The target is FlgN from Proteinivoraceae, a member of a family of chaperones involved in building the bacterial flagellum. The sequence used here may cover just one domain: MREIYIKKMAENLKEQTKGYKELLKYSEEKRAALVLAKMEALDSIIQQEEELIKKLGAFELERLEIQKNLANALNIPHEDLRWENLKNILKKEEQQHLQGITEELRKVIEKIADVNALNKKLLDQSLKMVQLSLNTIAGEEEKIYSKTPKPKGKGGSFLDIKA

The site is a largely helical surface that mixes hydrophobic and charged side chains, with a loop along one edge. The binder is a nanobody, which starts out as: QVQLQESGGGLVQAGGSLRLSCAAAGRTSSFFTRGWFRQAPGKEREFVGTMVLVDGITYYADSVKGRFIISRDNAKNTVYLQMNSLKPEDTAVYYCAAGLFTPVSGIGYLYWGQGTQVTVSS

The predicted pose of the binder on its target:
């Protein structure tokens, strides 16, 4: 019984790793689009990213169900089923197998986090350039100046673009 | 693209309380977890607690369990960390993070805030 859930956990984590590798590709494509100011491409990439995020979310819900079943099979509270607790319960072979899979997943997610931080900086810089351009136009038209700073570019409001 | 902004840090005396906020901007997903991490000077970043947004279930590090409470306001797209009975060892920069994986061991937050300083004087 426990062996079935350990196998299901490993399979789920491998599937999540594949999905996160694809998400990394989208994050890198997003970086390229931001550098080249290709705003239509950026919107398309963001939509594809959102669909993948939903798929990964569904895999994570499945993983949590597998974890609950595994906790029941091991007769431990499911809220205490963490990697640190599993180390003392799993056979050494099982522990090494899952550790290898989770380490690969961790590395991919860390890479995505790094790219996301860079993409945020690039997006903020692009928004500042749009706002500076709008302020220049508004300054030349001072008699009809509007204080509304919303960019006329793609995405509408400042908050909508930062997603 | 999720942008996170922490606020509410500051200086507080030992035994006091402080509430941190993590506002999210941009397109968010109910599949995200919202976690809190902290980093003291010269130490590695450590897990504090997290909330799985789809069902509201929370997990806490043993060092803060019973003292810290995570809550949320979905209308404001904001998660809170209520820190009670603060100790000098709670002094750190506190980070909000969002991810799809439900980690307590340091796997997998995709988006991070810039951090807010909490200082607990003795």
């Amino acid at each position: 019984m426990r062996e079935i859930y350990i196998k299901k956990m490993a399979e789920n984590l491998k599937e999540q790793t594949k999905g996160y590798k694809e998400l990394l590709k989208y994050s890198e494509e997003k970086r390229a689009a931001l550098v080249l100011a290709k705003m239509e491409a950026l919107d398309s990439i963001i939509q594809q990213e959102e669909e993948l995020i939903k798929k990964l979310g569904a895999f994570e819900l499945e993983r949590l169900e597998i974890q609950k079943n595994l906790a029941n099979a091991l007769n431990i509270p499911h809220e205490d089923l963490r990697w640190e607790n599993l180390k003392n319960i799993l056979k050494k072979e099982e522990q090494q197998h899952l550790q290898g899979i989770t380490e690969e997943l961790r590395k991919v997610i860390e890479k995505i986090a790094d790219v996301n931080a860079l993409n945020k900086k690039l997006l903020d810089q692009s928004l500042k350039m749009v706002q500076l351009s709008l302020n220049t136009i508004a300054g030349e038209e001072e008699k009809i100046y509007s204080k509304t700073p919303k960019p006329k570019g793609k995405g509408g409001s400042f908050l909508d673009i930062k997603a | 693209q999720v942008q996170l902004q922490e606020s509410g840090g500051g200086l507080v005396q030992a035994g006091g309380s402080l509430r941190l906020s993590c506002a999210a901007a941009g397109r968010t997903s109910s599949f995200f977890t919202r976690g809190w991490f902290r980093q003291a000077p010269g130490k590695e970043r450590e897990f504090v607690g997290t909330m799985v947004l789809v069902d509201g279930i929370t997990y806490y590090a043993d060092s803060v369990k019973g003292r810290f409470i995570i809550s949320r306001d979905n209308a404001k797209n904001t998660v809170y960390l209520q820190m009670n009975s603060l100790k000098p060892e709670d002094t750190a920069v506190y980070y909000c993070a969002a991810g799809l994986f439900t980690p307590v061991s340091g796997i997998g937050y995709l988006y991070w805030g810039q951090g807010t300083q909490v200082t607990v004087s003795s």

Residues are numbered sequentially along each chain, with no antibody numbering scheme. At the start, the nanobody's CDR3 loop makes most of the contacts, reaching target residues such as Y20, I53, E60 and R82, while CDR1 lies against target I46, E50 and L61. All structures and effects here are computed rather than measured, with each outcome drawn from a comparison of predicted interfaces. Each mutant is built on the best design so far and judged against it.

What does L100W do to a CDR3 leucine that rests against the target's I53 and L56?

Prediction: Binding is impaired, and the mutant has no reliable pose. Tryptophan is also hydrophobic, but its broad, rigid rings probably need more room than this patch of helix offers. L100 stays.

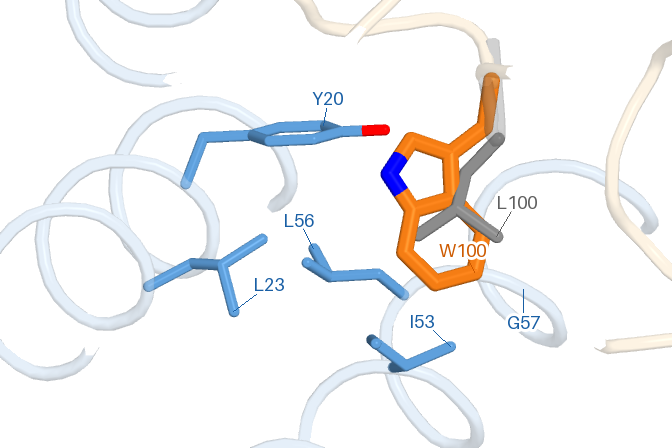
L100W overlaid on the earlier pose near target Y20, I53 and L56, with the old side chain in gray, the new one in orange and target residues in blue. These views use one predicted model apiece and draw its polar contacts as dashes; the text counts only contacts that most of the models share.

The binder's F101 sits among target L13, Q16, E60, R63 and L105. What happens when F101Y adds a hydroxyl to its ring?

Prediction: The mutation is expected to impair binding and is dropped. No convincing complex emerges, so the cause is uncertain, but the hydroxyl may be crowded or buried without a hydrogen-bond partner.

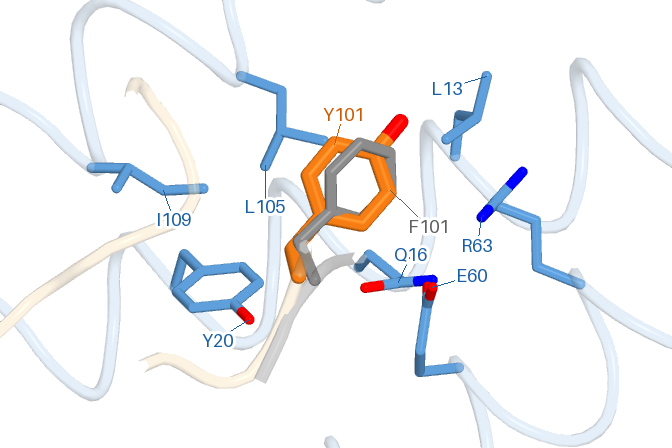
F101Y overlaid on the earlier pose, among target L13, Q16, E60 and L105.

Further along CDR3, L110 touches target Y20 and I112, and its backbone hydrogen-bonds to N116. How does L110F fare?

Prediction: Phenylalanine impairs modelled binding, leaving the nanobody's placement uncertain. A flat ring may fit beside target Y20 less easily than the smaller, branched leucine, which is retained.

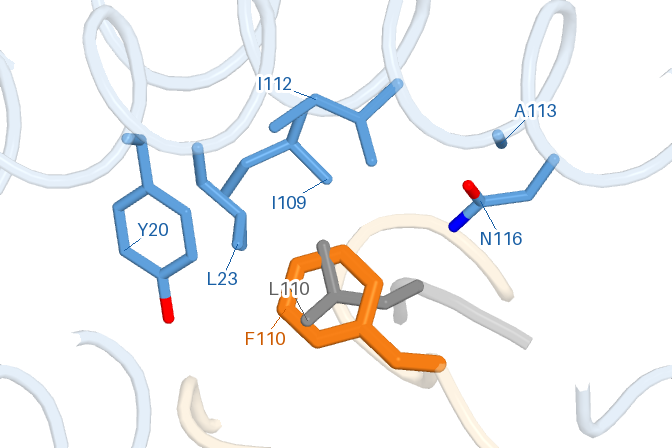
L110F beside target Y20, I112 and N116.

What about V104Y, where a CDR3 valine meets R82 in the target's loop?

Prediction: This mutation is predicted to improve binding, and it joins the best design so far. The tyrosine still lies against R82, and its ring plausibly gives the arginine's flat, charged end a broader surface to rest on. Elsewhere, binder Q1 picks up target I46, while binder F31 and F101 lose touch with G57 and L13, respectively.

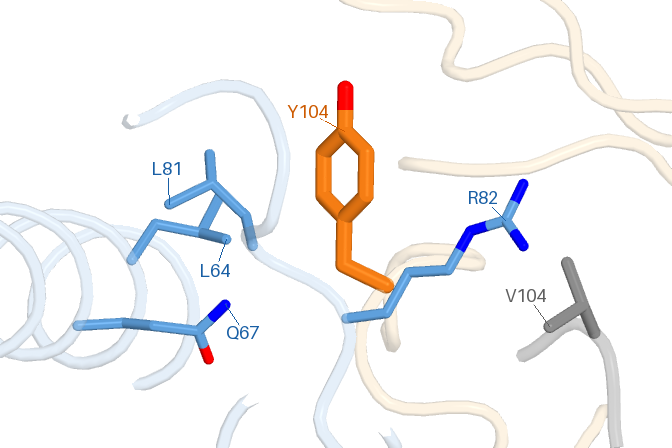
V104Y near target L81 and R82, with the old binder overlaid on the new pose.

In CDR1, S30 grazes target I53 and K54, and F32 leans on E60 and L61. What if S30T and F32L are combined with L110Y, at the leucine next to target Y20, I112 and N116?

Prediction: Computed binding is severely impaired, with no dependable pose, and all three mutations are discarded. Another ring at 110 is a reasonable suspect, though the CDR1 changes could also contribute.

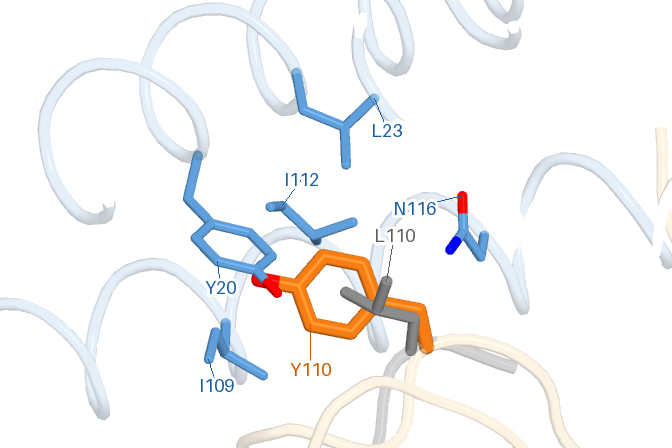
L110Y overlaid on the earlier pose, near target Y20, I112 and N116.

How do Y59S, L100F and Y111R work together? In CDR2, Y59 has no consistent partner, whereas L100 now touches target Y20, I53 and L56, and Y111 touches target N116.

Prediction: The trio is expected to impair binding greatly and is not kept. The complex is too uncertain to show new contacts. Trouble with a ring at 100 would echo L100W, but this mutant cannot separate that from the removal of the tyrosines.

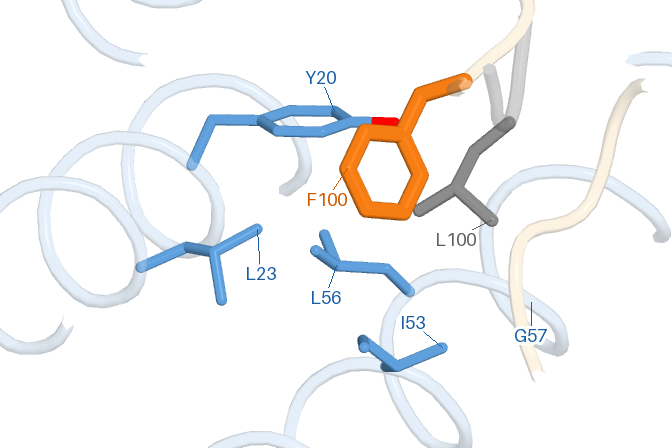
L100F among target Y20, L23, I53 and L56.

In the best design so far, F101 has steady contact only with target L105. What comes of exchanging its ring for a branched chain with F101L?

Prediction: Leucine improves predicted binding and is carried forward. It settles against target E60, and the nanobody shifts so that CDR1 residues T28, F31 and F32 meet target E50, K54 and I53, respectively, while binder Q1 leaves I46. The smaller side chain may let the whole binder seat more comfortably.

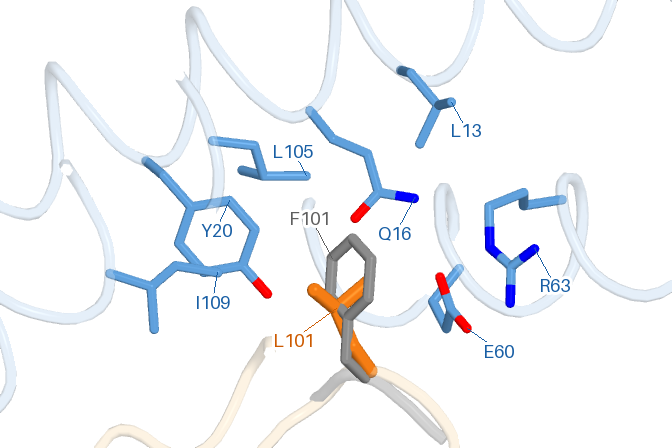
F101L surrounded by target Q16, Y20, E60 and L105.

The binder's T102 hydrogen-bonds to target E60 and R63 and touches L64, P103 has no regular contact, and Y104 lies on target R82. What follows from rewriting this stretch with T102L, P103T and Y104F?

Prediction: Together they improve modelled binding, giving a new best design so far. L102 gives up the side-chain hydrogen bonds but keeps a backbone bond to E60 and nestles against target L64 and L81. T103 reaches target W83, and F104 stays on R82 while its backbone bonds to target E84.

The pose moves as well. Binder F32 trades I53 for E60, L61 and L64, F31 leaves K54, and L110 leaves Y20. Leucine may suit the hydrophobic patch, and removing proline may free the backbone to follow the target, but no single mutation can take the credit.

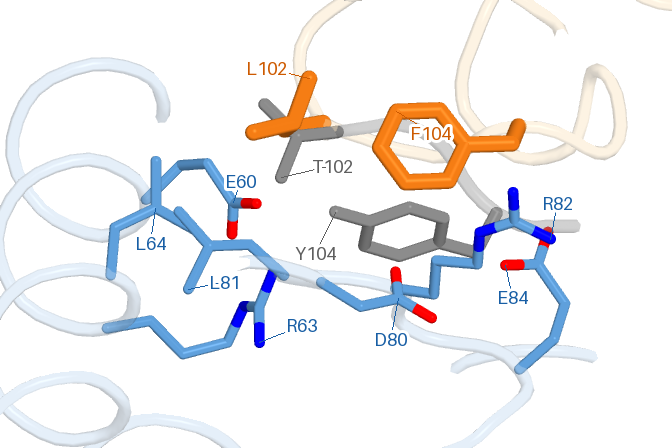
T102L and Y104F near target E60, L64, L81, R82 and E84.

In CDR3, G108 only brushes target I109. What is the effect of giving it a side chain with G108L?

Prediction: Binding is sharply impaired in the model, and no trustworthy pose is found. There may be no room for leucine, or the loop may need a backbone bend that glycine makes easily. The glycine remains.

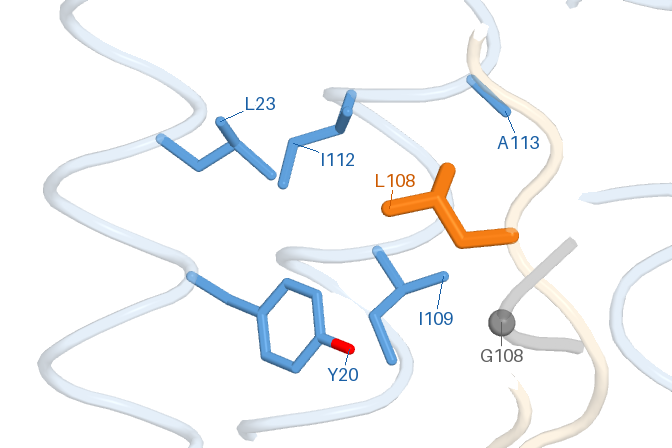
G108L near target Y20, I109 and I112.

What does L110Y do on its own, now that the leucine touches target I112 and keeps its backbone bond to N116?

Prediction: It is predicted to impair binding heavily, so leucine stays. The tyrosine reaches target Y20, L23 and I112, but the pose shifts, the N116 bond disappears, and binder Y111 loses its hydrogen bonds to target K30 and E49. As with phenylalanine, the ring seems too bulky, here gaining contacts at the cost of the polar ones nearby.

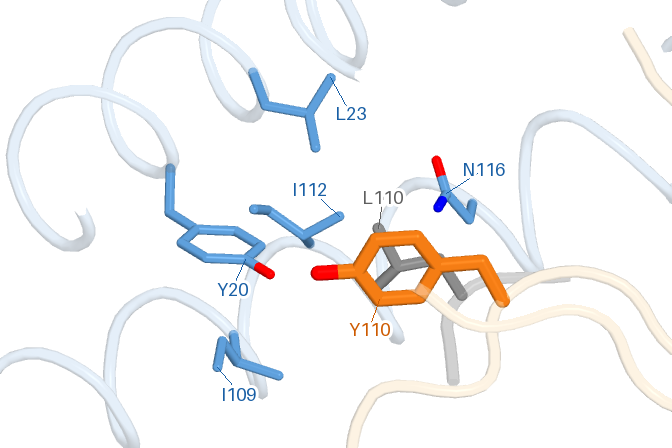
L110Y beside target Y20, L23, I112 and N116.

The binder's S30 now touches target K54, L102 meets E60, L64 and L81, and T103 rests on W83. How does the interface respond to S30E, L102Y and T103R?

Prediction: This combination greatly impairs computed binding and is set aside, with no clear pose to inspect. Glutamate near a lysine looks sensible, but any benefit may be outweighed by squeezing larger, more polar side chains into the middle of CDR3.

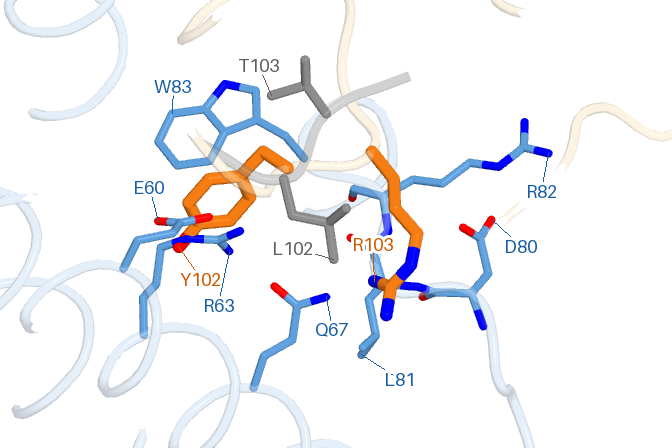
L102Y and T103R overlaid on the earlier pose, near target E60, L81 and W83.

At this stage, binder L101 lies among target Y20, E60 and I109. What does the more polar L101H do there?

Prediction: Histidine is expected to impair binding and is not adopted. It hydrogen-bonds to E60 but loses Y20 and I109, and in the shifted pose binder Y111 no longer bonds to target K30. The new hydrogen bond apparently does not repay the lost hydrophobic contact.

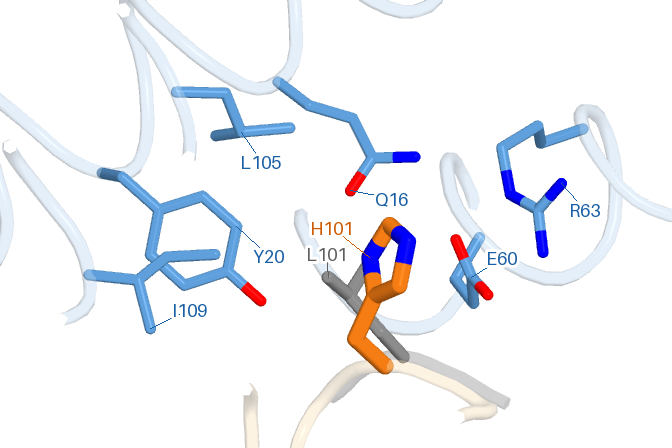
L101H among target Y20, E60 and I109.

What about T28G, L101Y and F104L together? These replace a CDR1 threonine on target E50, the leucine between Y20, E60 and I109, and the phenylalanine that contacts R82 and E84.

Prediction: Modelled binding is badly impaired, the nanobody finds no settled position, and the mutant is dropped. Tyrosine was already unfavorable at 101 in place of phenylalanine, although trimming the other side chains may add to the damage.

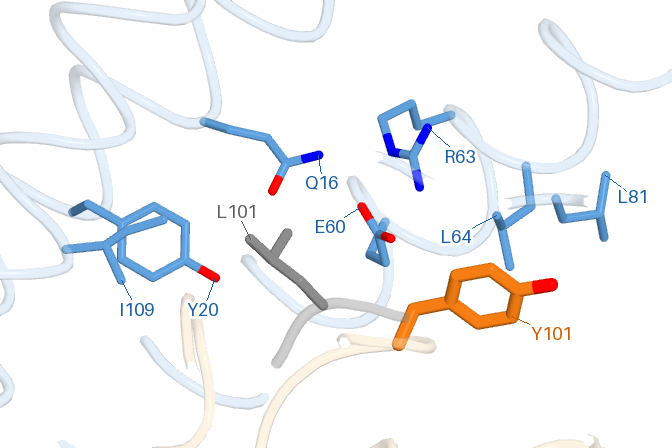
L101Y overlaid on the earlier pose, near target Y20, E60, R63 and I109.

And if F104L, at the contact with target R82 and E84, is paired with L101M, at the contact with Y20, E60 and I109?

Prediction: The pair impairs predicted binding, so neither is kept. M101 touches target Y20, E60, R63 and L105, and the backbone of binder L102 gains a bond to R63 as the pose adjusts. L104 stays against R82 but loses the backbone bond to E84, and binder Y111 releases K30. Either methionine's flexibility or the missing ring at 104 could be responsible.

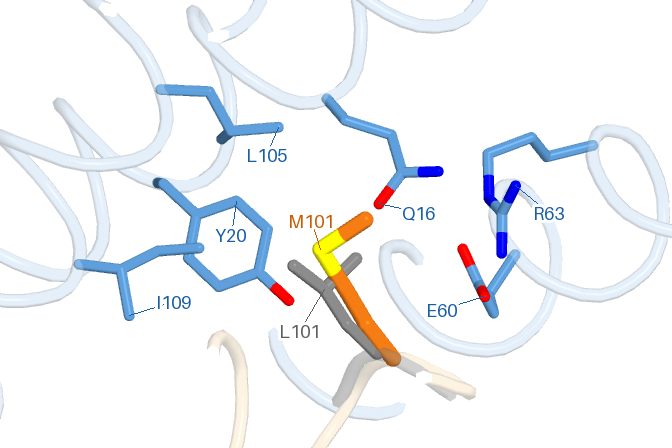
L101M among target Y20, E60, R63 and L105.

The binder's L100 covers target Y20, I53 and L56, while Y111 hydrogen-bonds to target K30 and E49. What happens when L100V and Y111T shorten both?

Prediction: Binding is expected to be strongly impaired, and no credible pose remains. Valine may fall short of the hydrophobic patch, and threonine probably cannot span the distance to the charged pair. Both original residues stay.

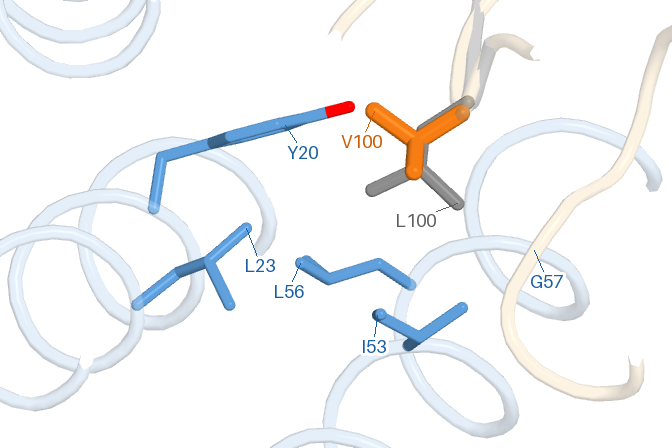
L100V overlaid on the earlier pose, near target Y20, I53 and L56.

In CDR2, V52 has no lasting contact, while CDR3's F104 lies on target R82 and bonds through its backbone to E84. What do V52I and F104Y bring?

Prediction: They are predicted to improve binding, and both are kept. I52 just skims target L64, and Y104 preserves the earlier contacts while also resting against E84. The pose shifts, bringing binder Y59 onto target D80 and R82 and costing binder Y111 its bond to E49. Fuller coverage of the target's loop is a plausible explanation, though the mutations' separate shares are unknown.

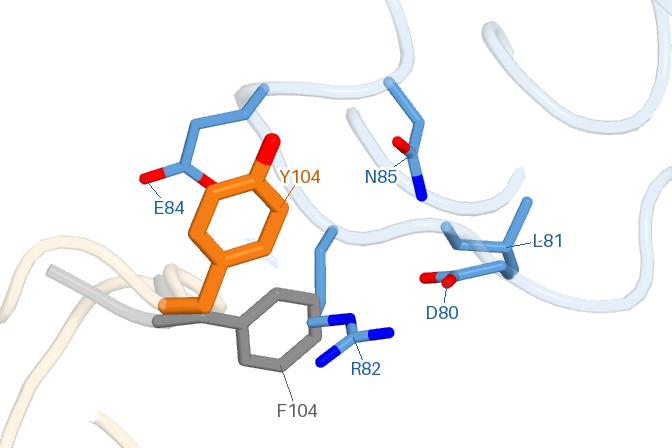
F104Y beside target D80, R82 and E84.

That mutant is the best design overall. It differs from the start by V52I, F101L, T102L, P103T and V104Y, and it has a confidently modelled interface and greatly improved predicted binding: QVQLQESGGGLVQAGGSLRLSCAAAGRTSSFFTRGWFRQAPGKEREFVGTMILVDGITYYADSVKGRFIISRDNAKNTVYLQMNSLKPEDTAVYYCAAGLLLTYSGIGYLYWGQGTQVTVSS

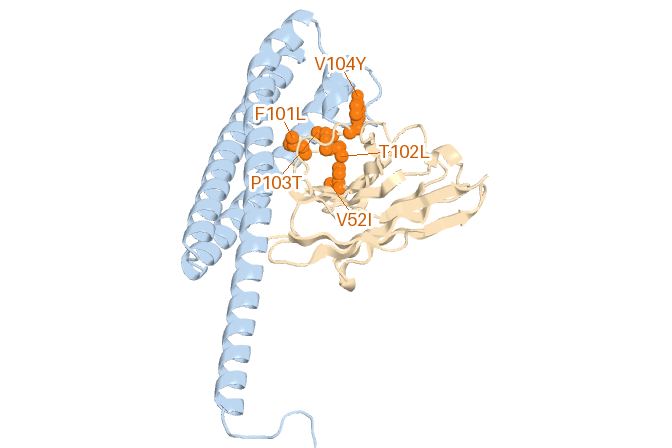
The whole final complex, with the target in pale blue, the binder in pale orange and side chains that differ from the start as orange spheres.

For this face of FlgN, the predictions favor a CDR3 that lays medium-sized hydrophobic side chains along the helices. Binder L100 covers target Y20, I53 and L56, L101 meets Y20, E60 and W83, and L102 reaches L64, L81 and R82. Leucine is best supported at 101, where it outperforms both phenylalanine and histidine as a single change.

Around the target's loop, the predictions favor an aromatic residue at binder position 104, with tyrosine lying against R82 and E84. Binder F47 and Y59 also flank R82, T103 rests on W83, and the CDR3 backbone hydrogen-bonds to target E60, W83 and E84. CDR1 adds support, with F31 and F32 on a target helix and a salt bridge from R27 to target D43.

The changes to avoid, by these predictions, are aromatic rings at binder positions 100 and 110, polar rings at 101 and a bulky replacement for G108. Positions 108 and 110 are not among the final design's steady contacts, yet enlarging either impairs modelled binding in earlier designs, which suggests that CDR3 needs to stay compact there.